How does an antibody grip a helical surface where a few nonpolar side chains lie scattered among glutamines, acids and lysines? Polar groups are already well served by water, so a binder must offer them suitable partners while fitting closely against the hydrocarbon between them. This is the problem posed by a rubrerythrin diiron-binding domain-containing protein from Eubacteriales. Every structure and binding outcome described here comes from computational prediction, and none has been measured.

The target sequence is: MPKLTQKDILNNILKRAFDQEVQQKAKYAFLAGTVKDKRLIKIFKVFEHTAQSHIAELQQEMYNLDIK

The starting antibody Fv is: VH: QVQLVESGGGVVRPGRSLRLSCAASGFTVSDYDMNWVRQAPGKGLEWVAYIFYYLGLIYYRDSVKGRFTISRDDSKNTLYLQMNSLRTEDTAVYYCARVHRGRIKGRRVKGGLGVWGLGTTVTVSS VL: DIVMTQSPLSLSVTPGEPASISCRSSQSVLFSRGLNLFDWYLQKPGHSPQLLIYLASNRLSGVPDRFSGSGSGTEYTLKISRVEAEDVGVYYCMQGFYFPHTFGQGTKLEIK

Predicted complex (target, then binder):
């Protein structure tokens, strides 16, 4: 098994974190459009916004660390 | 020299489709975050769509979601905006724009729309 | 959606005098403790927009040093130390932190 460099490890970790946040945003957007309880809609929209802020943070760090 | 040139605008009736092209030179389109921005006559700037350099993550403004599709063709180094079910409120000059890459104190950063095309005009009228 | 509110919407300036444009965002666009995903653009009459300042305070290469940007979080300012005739046009702020990305309504700068 070939050894991974530190850059390879960071690349994999950041890509997975990014993919997970994209999936979370989509999930909360779907839930906010599906449920009928107004309080749950608001909660899921807040969670969607939080995931979007994480995506923005990861996008900057992926560029900073030259993730391809 | 870095350049973006839009084409494909025209005059169409509501409900019709147009495909805008943004030909890039001096850089590889798939290496950069790319955007479409529009400006209705006499109005301000309005962001339309975004594509991220990694995995092609895509976002749209709500008013065009489901009708417009951003895409790119790496073999032609071209960004596209497919515009379906056009409405009169889509009338605008459409610009493509590349996100700027810079450095701040030795760290790589990105932000801002650093390169803009000349724009292509879309008019949707009965 | 993040609302970007510019002030003033119109500005008439004598050449050689300073100008200042402010922009307020409805939510903070500061990320990672020090980067504000906030930009300033100029659209000269008959031209495409051009980037002046990115990440709140960084001049794009080729932009004259009479342009400066400042601010953080929700309040941002563009200053022109001495206005020249070529600075005429409409100035826009934009946030790039949340989707949809949003522009201010524009500030028209004219020469007296």
């Amino acid at each position: 098994m070939p050894k991974l460099t530190q850059k390879d490890i960071l690349n994999n970790i950041l890509k997975r974190a990014f993919d997970q946040e994209v999936q979370q945003k989509a999930k909360y957007a779907f839930l906010a459009g599906t449920v009928k309880d107004k309080r749950l809609i608001k909660i899921f929209k807040v969670f969607e916004h939080t995931a979007q802020s994480h995506i923005a943070e990861l996008q900057q760090e992926m560029y900073n660390l030259d993730i391809k | 020299q870095v350049q973006l040139v839009e084409s494909g605008g025209g005059v169409v009736r509501p409900g019709r489709s147009l495909r805008l092209s943004c030909a890039a030179s001096g850089f590889t389109v798939s290496d950069y975050d790319m955007n479409w921005v529009r400006q209705a006559p006499g109005k301000g700037l309005e962001w339309v769509a975004y594509i991220f350099y990694y995995l092609g993550l895509i976002y749209y403004r709500d008013s065009v979601k489901g009708r417009f599709t951003i895409s790119r063709d790496d073999s032609k180094n071209t960004l596209y905006l497919q515009m379906n079910s056009l409405r009169t409120e889509d009338t605008a000059v459409y610009y493509c724009a590349r996100v700027h890459r810079g450095r701040i104190k030795g760290r790589r950063v990105k932000g801002g729309l650093g390169v803009w095309g000349l724009g292509t005009t879309v008019t949707v009228s009965s | 959606d993040i609302v970007m509110t510019q002030s003033p919407l119109s500005l008439s300036v004598t050449p050689g005098e300073p100008a200042s444009i402010s922009c307020r965002s409805s939510q903070s666009v500061l990320f990672s403790r020090g980067l504000n995903l906030f930009d300033w653009y100029l659209q000269k009459p008959g031209h495409s927009p051009q980037l002046l300042i990115y990440l709140a305070s960084n001049r794009l290469s080729g932009v004259p040093d009479r342009f400066s940007g400042s601010g953080s979080g929700t309040e941002y300012t563009l200053k022109i130390s001495r206005v020249e005739a070529e600075d005429v046009g409409v100035y826009y702020c934009m946030q790039g932190f949340y989707f949809p990305h949003t522009f201010g309504q524009g500030t028209k700068l004219e020469i007296k």

Numbering runs sequentially along each chain. Binder residues carry VH or VL, and residues without a prefix are the target's.

At the start, CDR-H2 covers Phe18, Val22 and Met62, CDR-H3 lies over Tyr63 and its neighbours, and the light chain follows a helix from Gln52 to Gln60. Each variant is built on, and compared with, the best design so far, called the working design.

What happens when VL F97L trades an aromatic ring in CDR-L3 for a branched chain? The variant is predicted to bind far more tightly and becomes the working design. Phenylalanine rests against Ser53 and Ala56, whereas leucine makes a backbone hydrogen bond to Gln52, and VL Phe31 now reaches Ala56. The smaller side chain may let the loop settle closer to the helix.

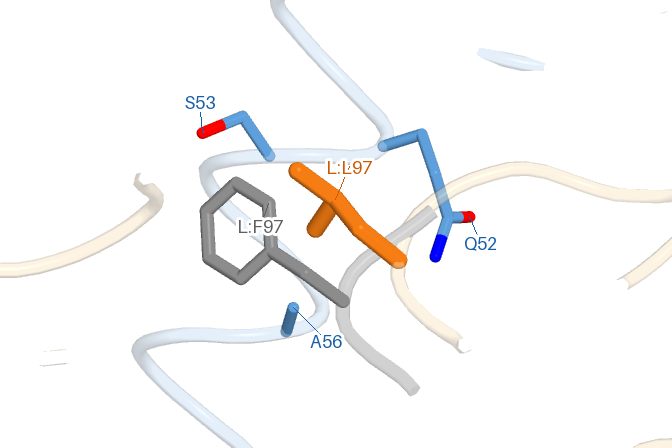
VL F97L is shown with the old side chain in gray, the new one in orange, and target residues Gln52, Ser53 and Ala56 in blue. These views use one predicted model apiece and draw its polar contacts as dashes; the text goes by what most predictions agree on, which may be fewer bonds.

How does the same replacement fare next door, as VL Y98L? Computed binding goes down sharply, so tyrosine stays. Its ring lies against both His49 and Gln52, while leucine reaches only His49. VL Gln27 also loses its hydrogen bond to His49, and VH Tyr59 leaves Lys25. This position seems to need the ring's breadth.

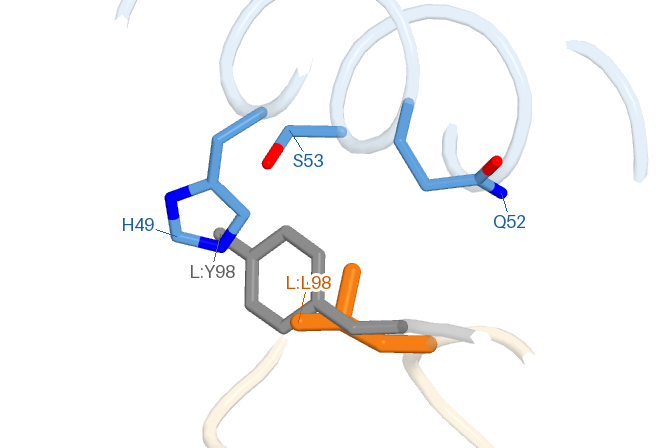
VL Y98L is shown with His49, Gln52 and Ser53.

And what of leucine in CDR-L1, with VL F31L? The modelled interface improves, and the replacement is carried forward. Leucine keeps the ring's contacts with Ala56 and Glu57 and cedes Gln60 to VL Leu35, while the backbone of VL Ser32 gains a hydrogen bond to Glu57. A trimmer nonpolar group apparently leaves its neighbours room to engage.

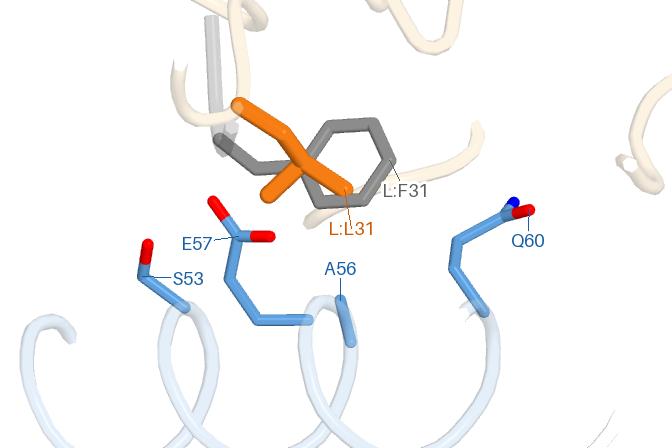
VL F31L appears beside Ala56, Glu57 and Gln60.

What follows if VL L97S puts a small polar residue in CDR-L3? Predicted binding is much weaker, and leucine is retained. Serine only grazes Gln52 and Ala56, and the backbone hydrogen bond to Gln52 disappears. Taken together, phenylalanine, leucine and serine suggest that a medium-sized nonpolar side chain positions this backbone best.

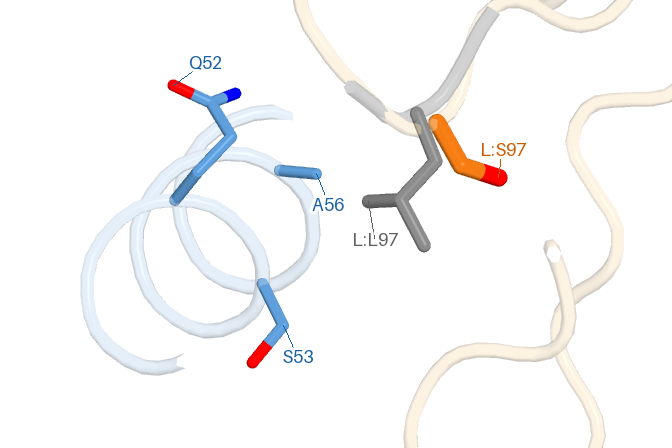
VL L97S is drawn with Gln52, Ser53 and Ala56.

How does VH Y59W/VL L31N fare, enlarging a CDR-H2 ring and adding an amide to CDR-L1? The modelled interface deteriorates badly, and neither replacement is kept. Tryptophan meets Ile55 instead of Lys25, and asparagine holds Glu57 but loses Ala56. Hydrogen bonds from VH Tyr50 to Gln59 and from VL Leu97 to Gln52 also vanish. Either replacement could be responsible.

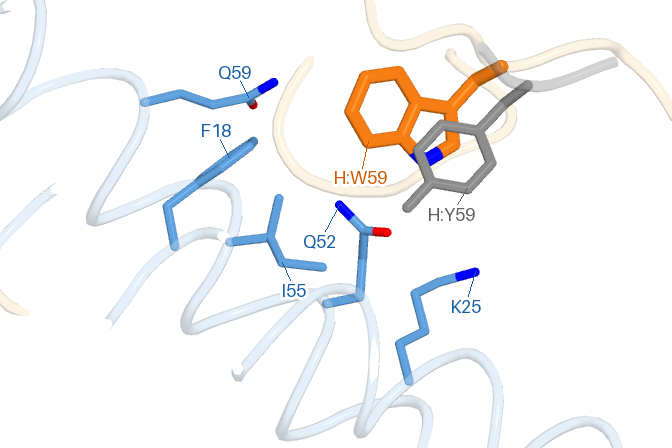
VH Y59W is shown among Phe18, Lys25, Gln52, Ile55 and Gln59.

What if VH F52S/L55R makes CDR-H2 more polar? Computed binding goes up, and both replacements join the working design. Serine gives up the ring's packing against Phe18, Gln59 and Met62. Arginine, however, lies against Phe18 and forms a salt bridge with Asp19, which leucine scarcely reached. Its long stem and charged tip plausibly suit a ring beside an acid, although the effects of the two replacements cannot be separated.

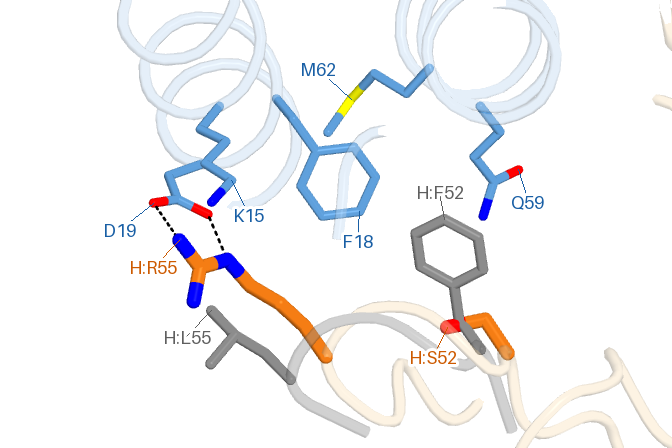
VH F52S/L55R appears with Phe18, Asp19, Gln59 and Met62.

What does removing a charge from CDR-H3 do in VH R107S? Predicted binding is essentially unchanged, and the working design stands. Arginine pairs with Glu61 and leans on Asn64, while serine merely brushes Asn64. A surface salt bridge often gains little over contact with water, which may be the case here.

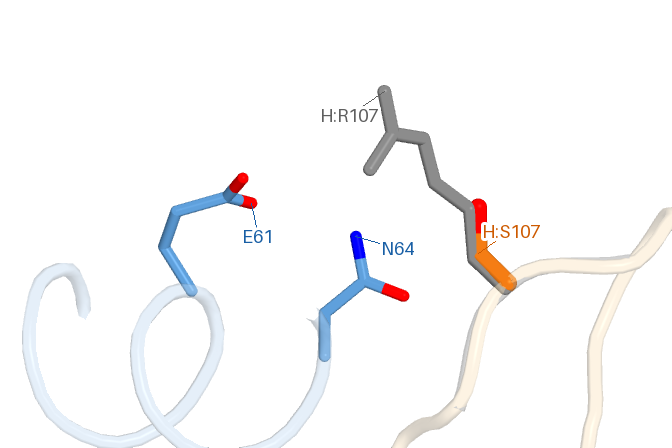
VH R107S is drawn beside Glu61 and Asn64.

What comes of changing CDR-H3 and CDR-L3 together in VH R108Y/VL F99S? This variant is predicted to bind more weakly and is set aside. Tyrosine keeps a backbone hydrogen bond with Asn64 but loses arginine's salt bridge to Asp66 and its hold on Tyr63, including a hydrogen bond to that backbone. Serine exchanges packing against Gln52 for a backbone hydrogen bond. The lost arginine network is a plausible cause, but the missing VL ring may contribute.

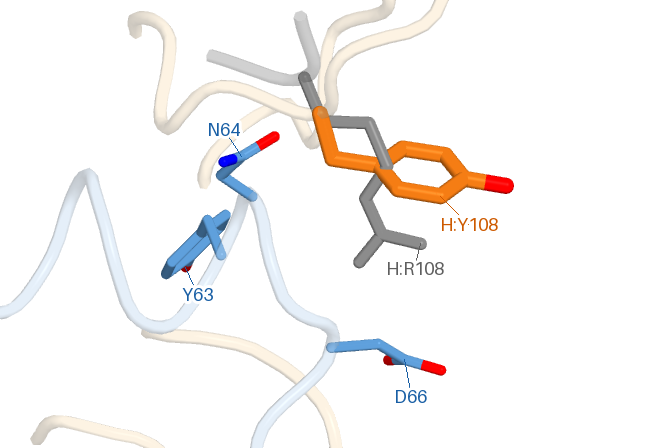
VH R108Y is shown with Tyr63, Asn64 and Asp66.

What happens when VH R107L/VL R33N removes arginines from both CDR-H3 and CDR-L1? Computed binding holds about level, and the pair is not adopted. Each arginine loses a salt bridge to Glu61. Leucine still touches Asn64, and asparagine engages Glu57 through packing and a backbone hydrogen bond. Charge pairing with Glu61 therefore looks dispensable.

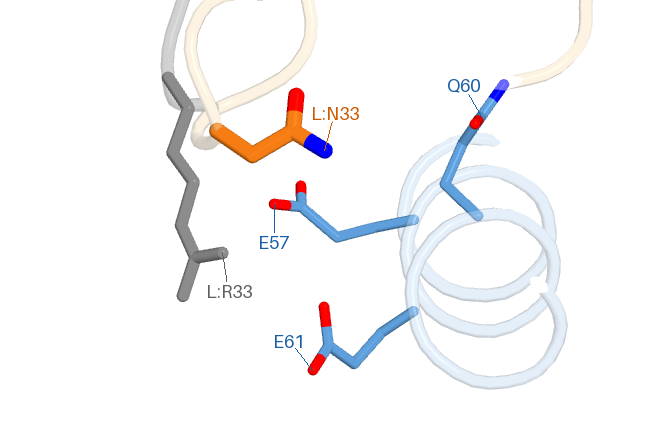
VL R33N appears near Glu57, Gln60 and Glu61.

How about VH K110F/VL S32R, which brings a ring to CDR-H3 and a charge to CDR-L1? The modelled interface is about as good as before, so the working design stays. Phenylalanine preserves lysine's contacts with Gln59 and Tyr63 and its backbone hydrogen bond to Gln60. Arginine loses serine's side-chain bond to Glu57 but keeps the backbone one. Reliance on the backbone may explain the tolerance at both positions.

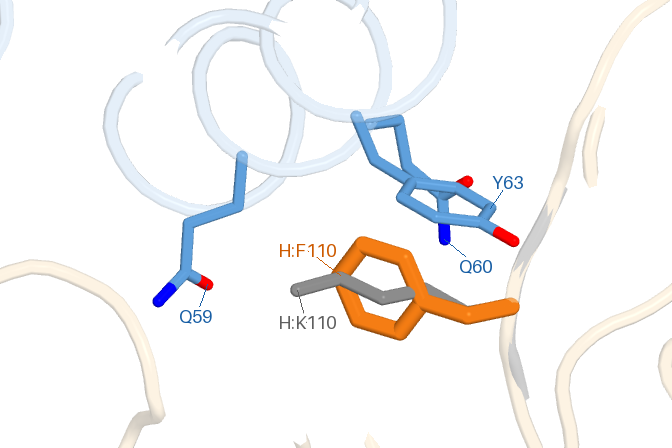
VH K110F is drawn with Gln59, Gln60 and Tyr63.

Where does VH L57Y/V109N lead, with a larger residue in CDR-H2 and a more polar one in CDR-H3? Computed binding goes down, and both are dropped. Tyrosine keeps Val22, adds Phe18 and hydrogen-bonds to Asp19, but VH Arg55 loses its contact with Phe18. Asparagine, like valine, only skims Gln60 and Tyr63. Tyrosine may compete with the arginine for one patch, though asparagine could also disturb its own loop.

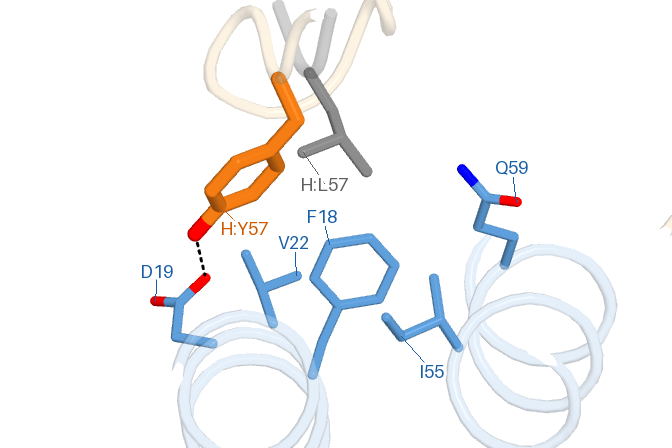
VH L57Y is shown beside Phe18, Asp19 and Val22.

What is the effect of VH K110E/VL G96S, a charge reversal in CDR-H3 with a small addition in CDR-L3? Predicted binding hardly moves, and neither is carried forward. Glutamate loses Gln59 but retains Tyr63 and the backbone bond to Gln60, again suggesting that charge matters little here. VL position 96 makes no lasting target contact in either form.

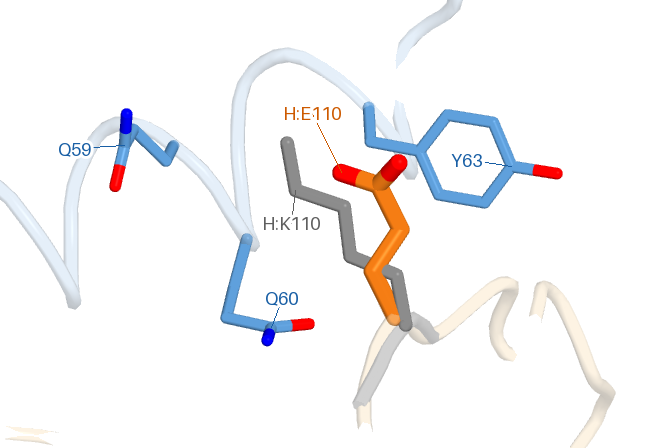
VH K110E appears with Gln59, Gln60 and Tyr63.

What does shortening an amide in CDR-L1 do, as in VL Q27N? It leaves computed binding about the same, and glutamine remains. Asparagine falls short of the hydrogen bond to His49, and the salt bridge from VL Arg33 to Glu61 also lapses. Neither interaction appears to bear much load.

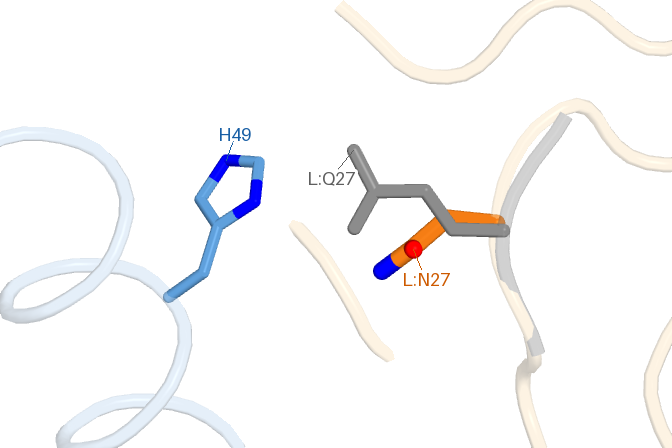
VL Q27N is drawn next to His49.

How do histidines fare in CDR-H3 and CDR-L1, with VH R108H/VL L31H? The variant is predicted to bind far more weakly and is discarded. VH His108 keeps the backbone bond with Asn64 but lets go of Tyr63 and Asp66. VL His31 loses leucine's seat on Ala56 and Glu57, and the VL Ser32 backbone releases Glu57. Both regions lose contacts, so the cost cannot be assigned to one.

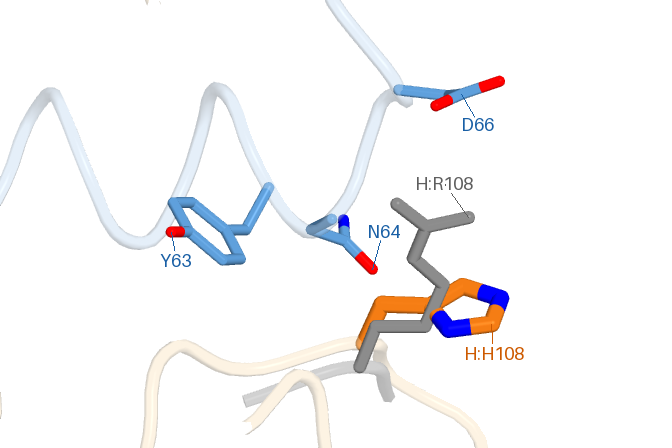
VH R108H is shown near Tyr63, Asn64 and Asp66.

What if VL S32L swaps a CDR-L1 hydroxyl for hydrocarbon? The modelled interface neither improves nor deteriorates appreciably, so serine stays. The side-chain hydrogen bond to Glu57 goes, the backbone bond persists, and VL Arg33 adds its own backbone bond to that acid. As with arginine at VL position 32, the main chain seems to do the useful work.

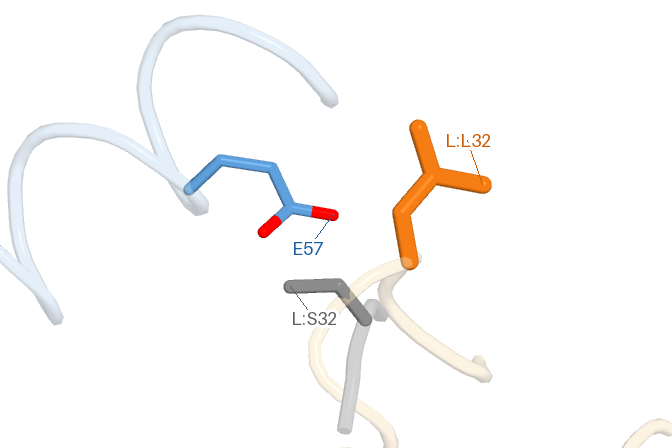
VL S32L appears beside Glu57.

What results when VH R108L/VL L31K takes a positive charge from CDR-H3 and places one in CDR-L1? Computed binding falls steeply, and the working design is unchanged. Leucine retains only the backbone bond with Asn64, and lysine makes just glancing contact with Ser53 and Glu57. VH Arg101 picks up a salt bridge to Asp66, evidently without making up for the combined losses.

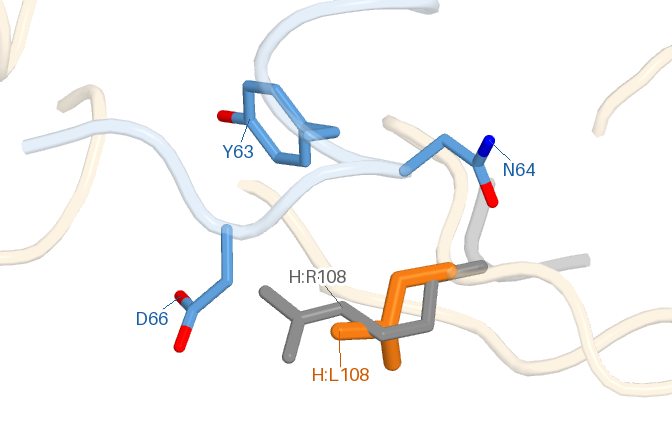
VH R108L is drawn with Tyr63, Asn64 and Asp66.

And how does VH R101W/VL L31R fare in those same loops? The modelled interface deteriorates greatly, and the pair is rejected. Tryptophan keeps Tyr63 and adds Gln60, while arginine retains Ala56 and Glu57, pairs with the acid and hydrogen-bonds to Gln60. These local gains do not explain the result. The cost may lie in stripping water from the new charge, or in CDR-H3, where VH Lys110 no longer rests on Gln59 and Tyr63, nor VH Arg108 on Asp66.

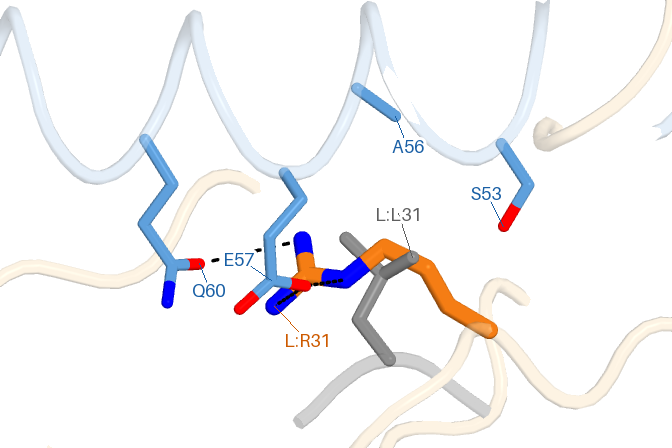
VL L31R is shown among Ser53, Ala56, Glu57 and Gln60.

The best design overall combines VH F52S/L55R with VL F31L/F97L and is predicted to bind far more tightly than the start, with a confidently modelled interface.

Its sequence is: VH: QVQLVESGGGVVRPGRSLRLSCAASGFTVSDYDMNWVRQAPGKGLEWVAYISYYRGLIYYRDSVKGRFTISRDDSKNTLYLQMNSLRTEDTAVYYCARVHRGRIKGRRVKGGLGVWGLGTTVTVSS VL: DIVMTQSPLSLSVTPGEPASISCRSSQSVLLSRGLNLFDWYLQKPGHSPQLLIYLASNRLSGVPDRFSGSGSGTEYTLKISRVEAEDVGVYYCMQGLYFPHTFGQGTKLEIK

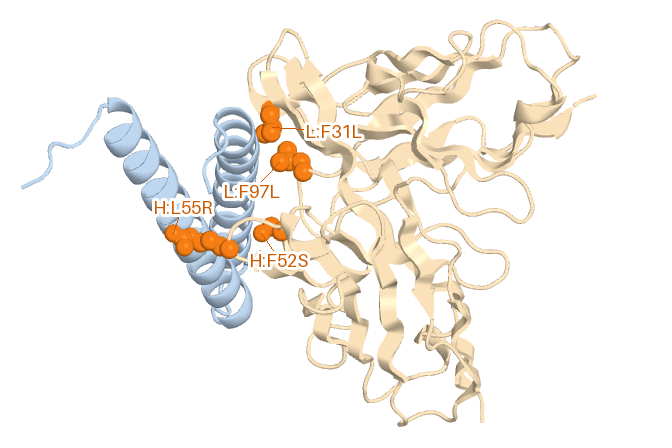
The whole complex shows the target in pale blue and the binder in pale orange, with side chains that differ from the start as orange spheres.

Along the helix from His49 to Glu57, the predictions favor side chains of well-matched size: leucine at VL positions 31 and 97, and tyrosine at VL position 98. These preferences are the best supported, since single replacements establish them. Paired replacements point to VH Arg55, alongside a small VH Ser52, for Phe18 and Asp19, and to VH Arg108 for Tyr63 and Asp66. VH Tyr50 and VH Tyr54 also contact the target, but their importance is untested.

The predictions are largely indifferent to salt bridges with Glu61, and they tolerate varied side chains at VH position 110 and VL position 32, where backbone hydrogen bonds persist. They argue against serine at VL position 97 and leucine at VL position 98. With the caution owed to paired replacements, they also disfavor polar or charged residues at VL position 31, the loss of VH Arg108, and extra bulk at VH positions 57 and 59.